# Nanobody substitutions at a helix and strand surface of an RNase H domain

The site on this RNase H type-1 domain-containing protein poses a mixed chemical problem. Hydrophobic side chains on its strands lie beside charged helical residues and exposed backbone groups, so a binder has to cover nonpolar surface without leaving buried polar atoms unpaired. All structures and outcomes described here are model predictions, not experimental measurements.

Target sequence: MIKVYIDASTKGNPGPSGGGILIIHENKQEQLTVPLSDGSNHQAEFEVFLKTLEILKEKGWVNETILCYSDSKVLVSTIDKNHTNNESFSSLLYEIQQLLAQFHLLILQWIPESKNKGADNLARQALQKQLNP

Starting nanobody (VHH): EVQLVESGGGLVQAGGSLRLSCAASGFTSERKVFTWYRQAPGKEREWVAAILSPDRTKYADSVKGRFTISRDNSKNTVYLQMNSLKPEDTAVYYCNVLSIDPDGVVDRYWGQGTQVTVSS

This is the structural model for those sequences.
């Protein structure tokens, strides 16, 4: 089983964004910062999830059981319902759906912010890189 | 006590159908992810199907189009409708639950299994 924690950090709403990804596999941690597009807080959460799926696929882990944690209720509920009426998410959701179809068992689970501090710290580091290139 | 009870297995001729049930009890978590696995004699246990949400189901390529996973939340029960059965579907079928608490702590539980035998 692979555990992944994701978070996004945005300056303003909308504004510059950075993503944090913490991967736990076989008791090893991998800490990643990723650049995100400028956008709303919610768009940033969708984009970091999309980039997470791309990274997990590149690692060759599509046949693994993956538990991906997010503190975004909007992201988690949208993925669980597999649909959005919000046009600002529809393109990101479509790309996410295409990647998710390639995974055997990837579960996106909501957790409180207090349980997601590692990914939050990485997201803030990623945002600082965006602000100070 | 957490219990998973599979039922609905049996002997069926090739081309026939069976419906497996997995009744879950004793869980206190709000989220359960149900998965069916199967194990044929001399083989490793293999993933068959999962229901991640009411609108998200997944299937192994070998059963896609023939098997349908579904869930009745009011009964805390998951079903596997198996149509167009083949001799290679012969296995012990296991219900699996990932139980995820509000803090994201995950536990895995297995049922006892139910035998499915498909004769040619």
């Amino acid at each position: 089983m692979i555990k992944v924690y994701i978070d996004a950090s945005t300056k303003g709403n909308p504004g510059p964004s950075g993503g944090g990804i913490l991967i736990i596999h076989e008791n090893k941690q991998e800490q990643l910062t990723v650049p995100l597009s400028d956008g709303s807080n919610h768009q940033a959460e969708f984009e970091v999830f999309l980039k997470t799926l791309e990274i997990l696929k590149e690692k060759g882990w599509v046949n693994e059981t993956i538990l991906c944690y997010s503190d975004s209720k909007v992201l988690v509920s949208t993925i669980d319902k597999n649909h959005t009426n919000n046009e600002s998410f529809s393109s990101l959701l479509y790309e996410i759906q295409q990647l998710l179809a390639q995974f055997h068992l990837l579960i996106l689970q909501w957790i409180p912010e207090s349980k997601n501090k590692g990914a939050d710290n990485l997201a803030r580091q990623a945002l600082q890189k965006q602000l100070n290139p | 006590e957490v219990q998973l009870v599979e039922s609905g297995g049996g002997l069926v001729q090739a081309g026939g159908s069976l419906r497996l049930s997995c009744a879950a009890s004793g869980f206190t978590s709000e989220r359960k992810v149900f998965t069916w696995y199967r194990q044929a004699p001399g083989k490793e246990r293999e993933w068959v199907a999962a229901i991640l949400s009411p609108d998200r189901t997944k299937y192994a390529d070998s059963v896609k189009g023939r098997f349908t996973i579904s869930r009745d939340n009011s009964k805390n029960t998951v079903y596997l409708q198996m149509n167009s059965l083949k001799p290679e579907d012969t296995a012990v079928y296991y219900c699996n639950v990932l139980s995820i608490d509000p803090d994201g702590v995950v536990d895995r539980y297995w049922g006892q299994g139910t035998q499915v035998t498909v004769s040619s």

Numbering is sequential along each chain and follows no antibody scheme. Each round modifies, and is compared with, the best design so far, called the template.

## 1. K58R

With K58R in CDR2, predicted binding is improved. The lysine hydrogen-bonds to the backbone of target L100, A101 and F103 and rests against target H104. The arginine keeps the bonds to A101 and F103 and lies against A101 instead. Its flat guanidinium group may fit these carbonyls better, although the contacts alone do not explain the gain. K58R enters the template.

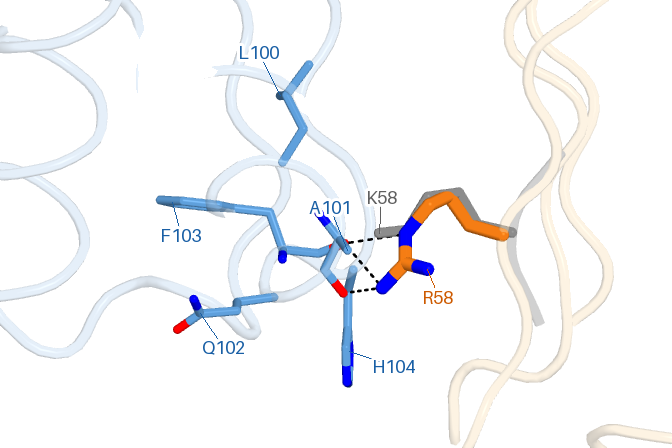
K58R beside target L100, A101, F103 and H104, with the old side chain in gray, the new one in orange and target residues in blue. In every panel, a dashed line is a polar contact in that particular model; only those that persist from model to model count as bonds in the text.

## 2. L98I + V106P

The CDR3 pair L98I + V106P gives a predicted gain. Binder L98 only grazes target M1, T65, L105 and I107, whereas isoleucine settles against M1 and I107. Proline retains the valine's contacts with target M1 and L67 and adds K3.

Closer nonpolar packing on the strands is a plausible cause, and proline may also stiffen the loop. Neither substitution is tested alone, and both are carried forward.

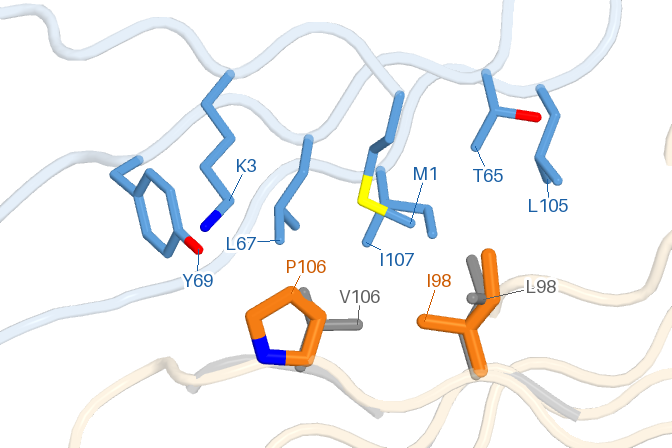
L98I + V106P with target M1, K3, L67 and I107.

## 3. I100F + P106D + R108F

Predicted affinity falls sharply with I100F + P106D + R108F, all in CDR3. Binder F100 extends the isoleucine's contact with target Q109 to L67, Y69 and I107. Binder D106 leaves target M1 but stays on L67, forming a salt bridge to K3 and a hydrogen bond to Y69. Binder F108 trades a hydrogen bond to target T65 for contact with M1 and L67.

Elsewhere, binder R56 gains contact with target D80, but binder I98 loses target M1 and I107, and binder G104 loses its backbone hydrogen bond to target Y69. The new contacts appear to displace more valuable ones.

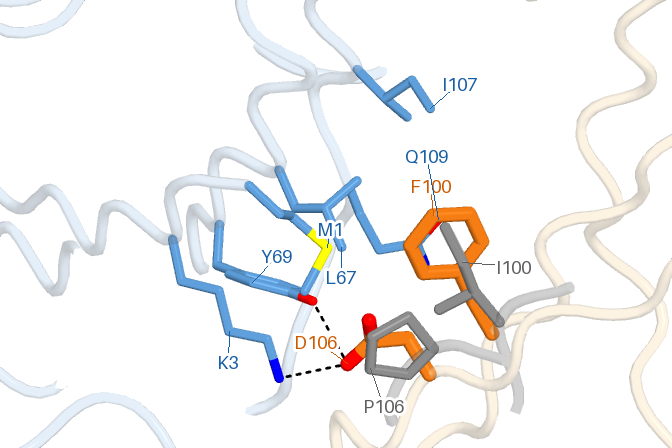
I100F + P106D with target K3, L67, Y69, I107 and Q109.

## 4. R31L + V33T + L52V

R31L + V33T + L52V produces a large predicted loss. In the template, R31 of CDR1 forms a salt bridge with target D80 and hydrogen-bonds to target Q109 and the L108 backbone. A leucine side chain can do none of this and finds no stable partner.

The nanobody adopts a different pose. Binder position 33 gives up target I107 and only brushes H104 and L105, while position 52 moves from target L105 and I107 to H104 and L105. Both the lost polar network and the poorer cover of I107 probably contribute.

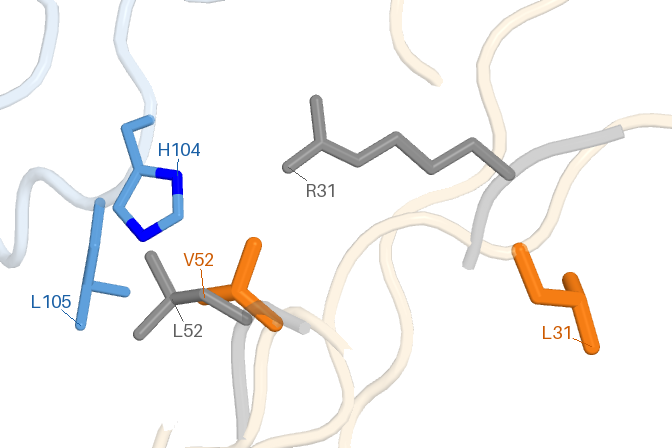
R31L + L52V with target H104 and L105, the template superimposed on the variant's pose.

## 5. L52K + I100H

L52K + I100H is expected to hurt binding severely. In the template, L52 lies on target L105 and I107, and binder I100 meets target Q109. The variant cannot be placed reliably, so its contacts are unknown. Burying a lysine charge against two aliphatic side chains is likely to be costly, though the histidine may share the blame.

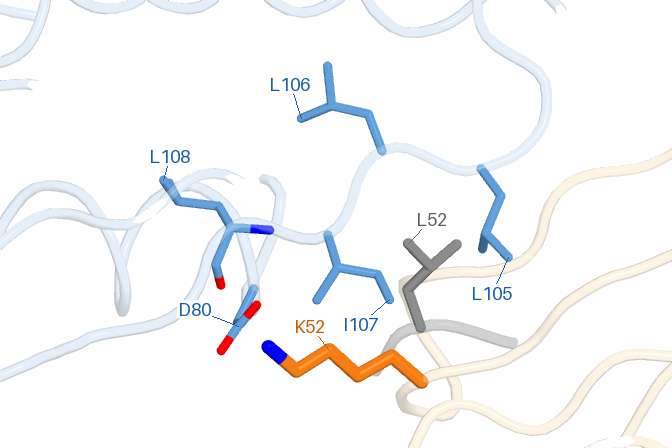
L52K near target D80, L105 and I107, with the variant superimposed on the template's pose.

## 6. A50I + I98F + I100N

Predicted binding is greatly reduced by A50I + I98F + I100N. Locally, each new side chain finds a partner. Binder I50 reaches target I107, where alanine only skims L105. Binder F98 adds target L67 to M1 and I107, and binder N100 leaves target Q109 to hydrogen-bond with Y69.

The pose shifts, however, and binder R31 loses its bonds to target D80, L108 and Q109, with binder R56 taking over the first two. The added bulk may push the nanobody out of register, which the replacement bonds do not seem to offset.

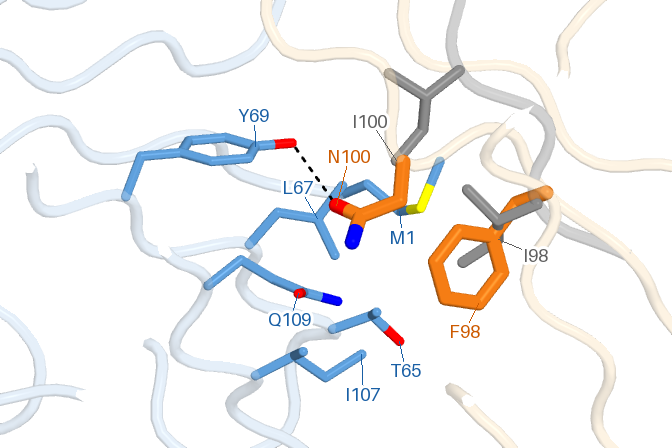
I98F + I100N with target M1, L67, Y69, I107 and Q109, the template superimposed on the variant's pose.

## 7. D103P

D103P alone brings a predicted loss. Both aspartate and proline touch target K115, but proline removes a negative charge beside that lysine and constrains the CDR3 backbone. Binder I100 gains target L67 and I107, and binder P102 gains target Q109. Meanwhile the binder loses the G104 hydrogen bond to target Y69, the I98 contact with target I107 and the R31 salt bridge to target D80. The pattern suggests a loop rearrangement whose cost spreads across the interface.

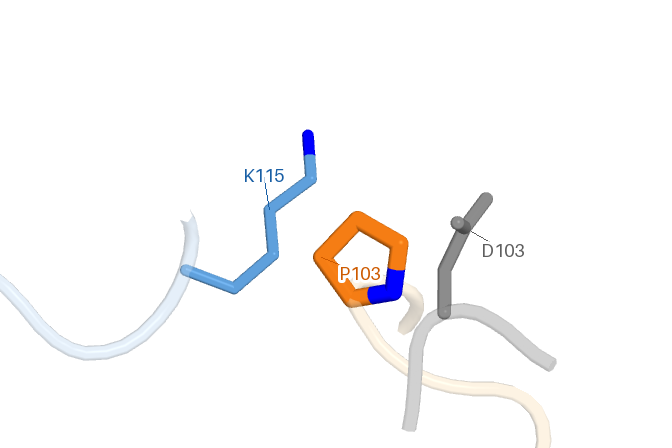
D103P beside target K115.

## 8. R31Q + S53Y + G104L

With R31Q + S53Y + G104L, predicted affinity drops steeply. No dependable pose emerges, so any explanation rests on the template. Glutamine lacks the charge that pairs with target D80, and tyrosine may crowd the spot where serine bonds to the D80 backbone. Leucine could also restrict the turn that lets glycine bond to target Y69.

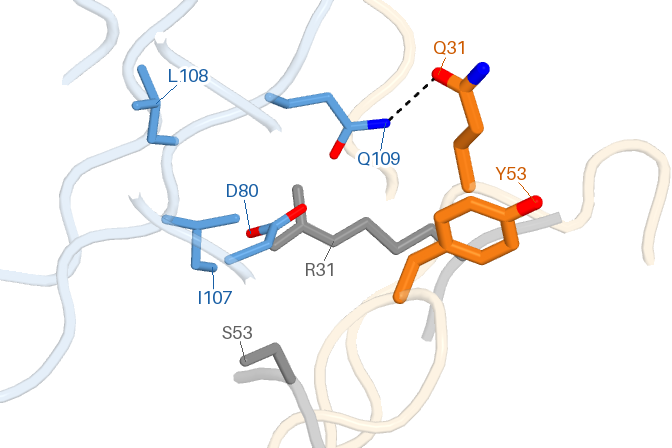
R31Q + S53Y with target D80, I107, L108 and Q109.

## 9. R31K + R58I

A large predicted loss follows R31K + R58I. The nanobody docks differently, and its K31 holds no lasting contact. Binder I58 touches target T65 in place of the arginine's bonds to the target backbone at A101 and F103. Positive charge alone may be insufficient at binder position 31, since lysine bridges several acceptors less readily than arginine. The simultaneous removal of a donor at position 58 leaves that uncertain.

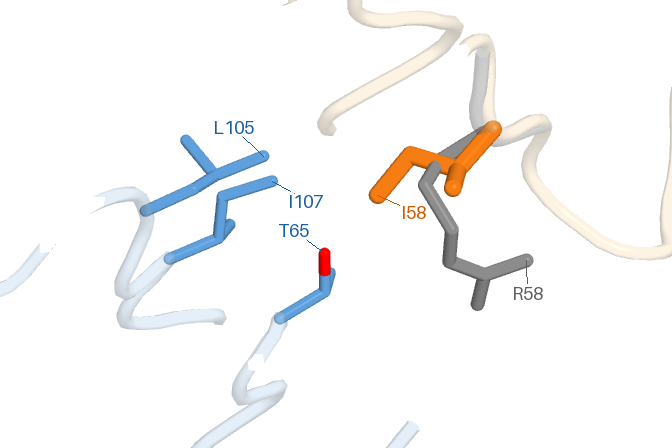
R58I with target T65, L105 and I107, the template superimposed on the variant's pose.

## 10. R56Y + D103Y + R108H

R56Y + D103Y + R108H is expected to hurt. Binder Y56 exchanges contact with target I79 and N82 for a hydrogen bond to the target L106 backbone. Binder Y103 leaves target K115 and scarcely reaches I111, while binder H108 swaps the bond to target T65 for contact with M1. Binder V33 also gains target L105, and binder S53 loses its packing against target D80. The charged residues may suit these polar surroundings better than rings do, but their effects cannot be separated.

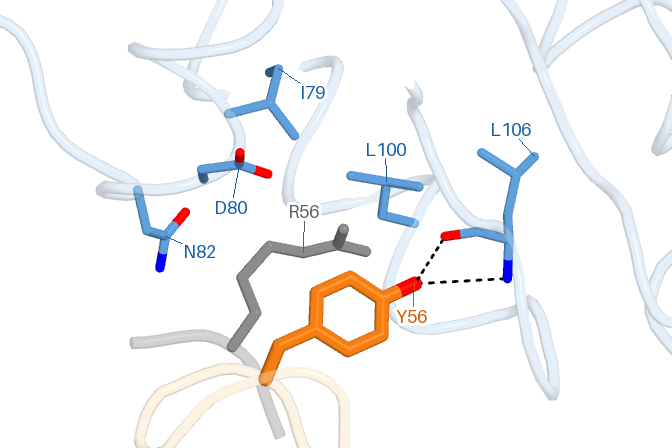
R56Y with target I79, D80, N82 and L106.

## 11. L52I + S53T + D55H

Predicted affinity rises with L52I + S53T + D55H in CDR2. The partners stay the same: binder I52 covers target L105 and I107, binder T53 touches target D80 and bonds to its backbone, and binder H55 lies against target K81. The contacts therefore do not explain the gain. The β-branched isoleucine and threonine might steady the loop, but no substitution is isolated. All three join the template.

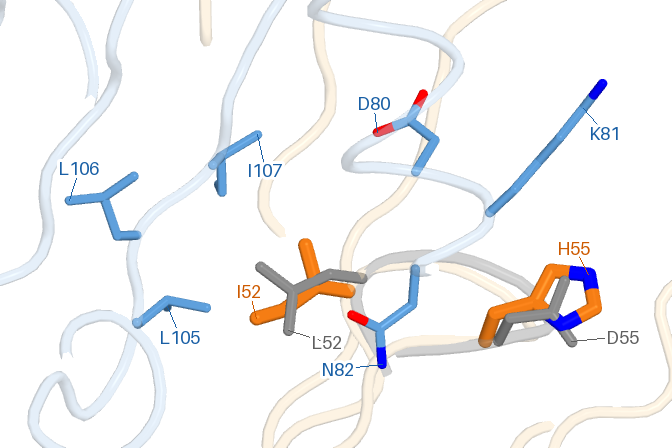
L52I + D55H with target D80, K81, L105 and I107.

## 12. R31K + I52N + I100W

R31K + I52N + I100W strongly reduces predicted binding, and the variant has no trustworthy placement. It removes the arginine linking target D80, L108 and Q109, puts an amide where isoleucine covers target L105 and I107, and introduces a bulky indole near Q109. Any of these could unsettle the interface.

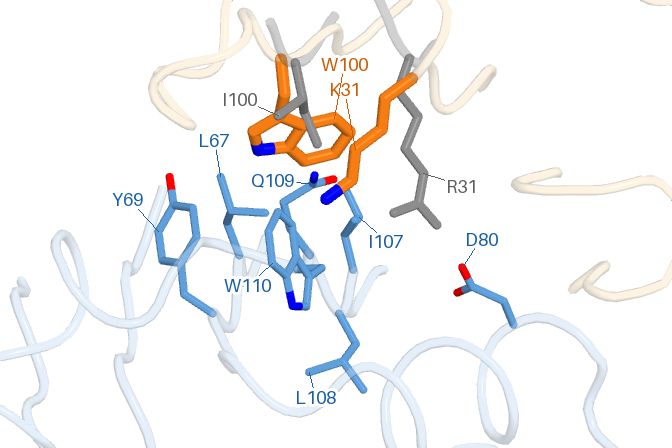
R31K + I100W with target Y69, D80, L108 and Q109, the variant superimposed on the template's pose.

## 13. R58N + R108E

Predicted binding is essentially unchanged by R58N + R108E. Binder N58 keeps the hydrogen bond to the target F103 backbone but loses A101. Binder E108 gives up target T65 and has no consistent partner. Unless the two effects cancel, a smaller neutral donor suffices at position 58 and the T65 bond adds little. The template keeps both arginines.

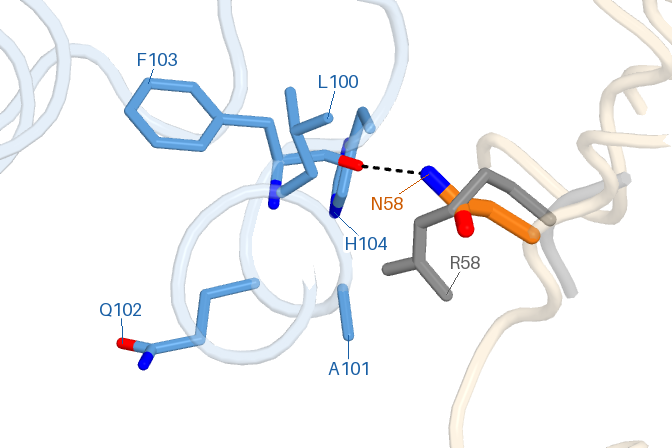
R58N with target A101, F103 and H104.

## 14. R31Y + I52N

The predicted loss from R31Y + I52N is large, and the pose is too uncertain to assign contacts. Tyrosine cannot reproduce the arginine's salt bridge to target D80, and asparagine is a poor chemical match for target L105 and I107. Binder I100 is untouched here, so changes at positions 31 and 52 together are enough for a severe effect.

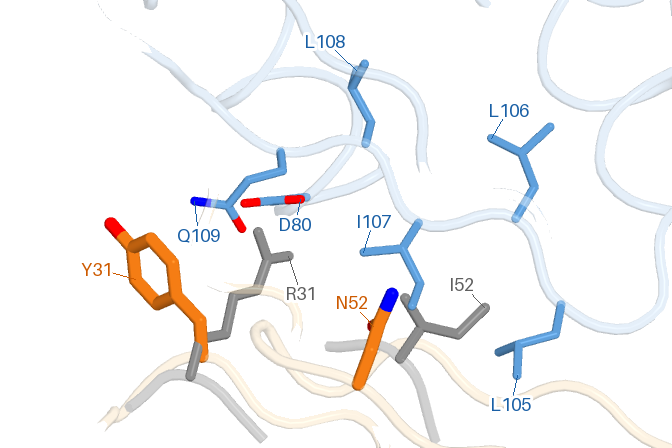
R31Y + I52N with target D80, L105, I107 and Q109, the variant superimposed on the template's pose.

## 15. R31T + A50F + R58V

Predicted affinity falls far with R31T + A50F + R58V, again without a reliable pose. Threonine is uncharged and probably too short to span target D80, L108 and Q109. Phenylalanine may not fit where alanine just reaches target H104 and L105, and valine has no side-chain donor for the target backbone at A101 and F103.

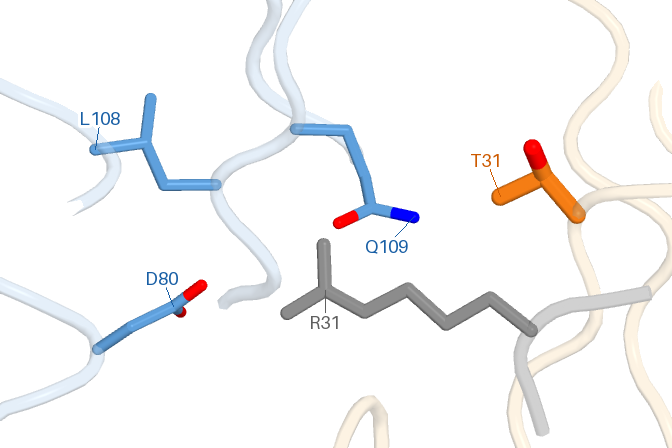
R31T with target D80, L108 and Q109.

## Best design and what the predictions favor

The best design comes from round 11 and carries L52I + S53T + D55H + K58R + L98I + V106P. Its predicted binding is much improved over the starting nanobody, and its interface is modelled with confidence.

Final sequence: EVQLVESGGGLVQAGGSLRLSCAASGFTSERKVFTWYRQAPGKEREWVAAIITPHRTRYADSVKGRFTISRDNSKNTVYLQMNSLKPEDTAVYYCNVISIDPDGVPDRYWGQGTQVTVSS

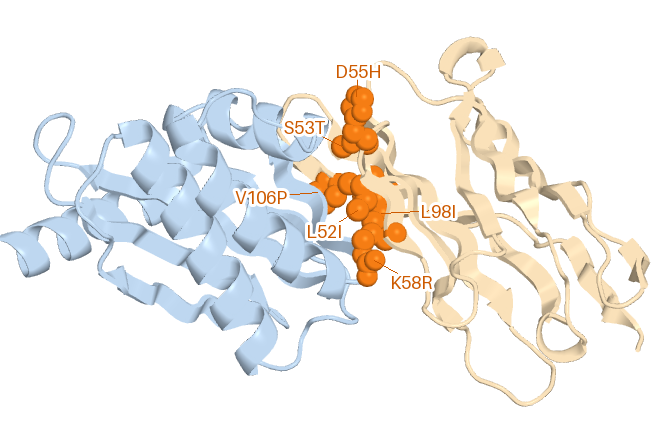
The whole final complex, with the target in pale blue, the binder in pale orange and side chains that differ from the start as orange spheres.

The predictions favor arginine at binder position 31, where it joins the target's helical D80 to strand residues L108 and Q109. Every replacement accompanies a large predicted loss, although none is tested alone.

Over the target strands, they favor medium-sized nonpolar side chains. Binder V33, I52 and I98 surround target I107, binder I100 lies on target Q109, and binder P106 covers target M1, K3 and L67.

Around this core, they favor hydrogen-bond donors facing exposed target backbone: a small hydroxyl residue at binder position 53, and arginine or possibly asparagine at 58. In CDR3, they favor keeping G104 for its bond to target Y69, along with binder D103, which forms a salt bridge with target K115 in the final model.

The predictions argue against polar or charged residues at binder position 52, proline at 103 and added bulk at 50, 98 or 100, though only the proline is tested singly. Extra local contacts are not expected to help when they displace the binder's R31 network or its existing CDR3 packing.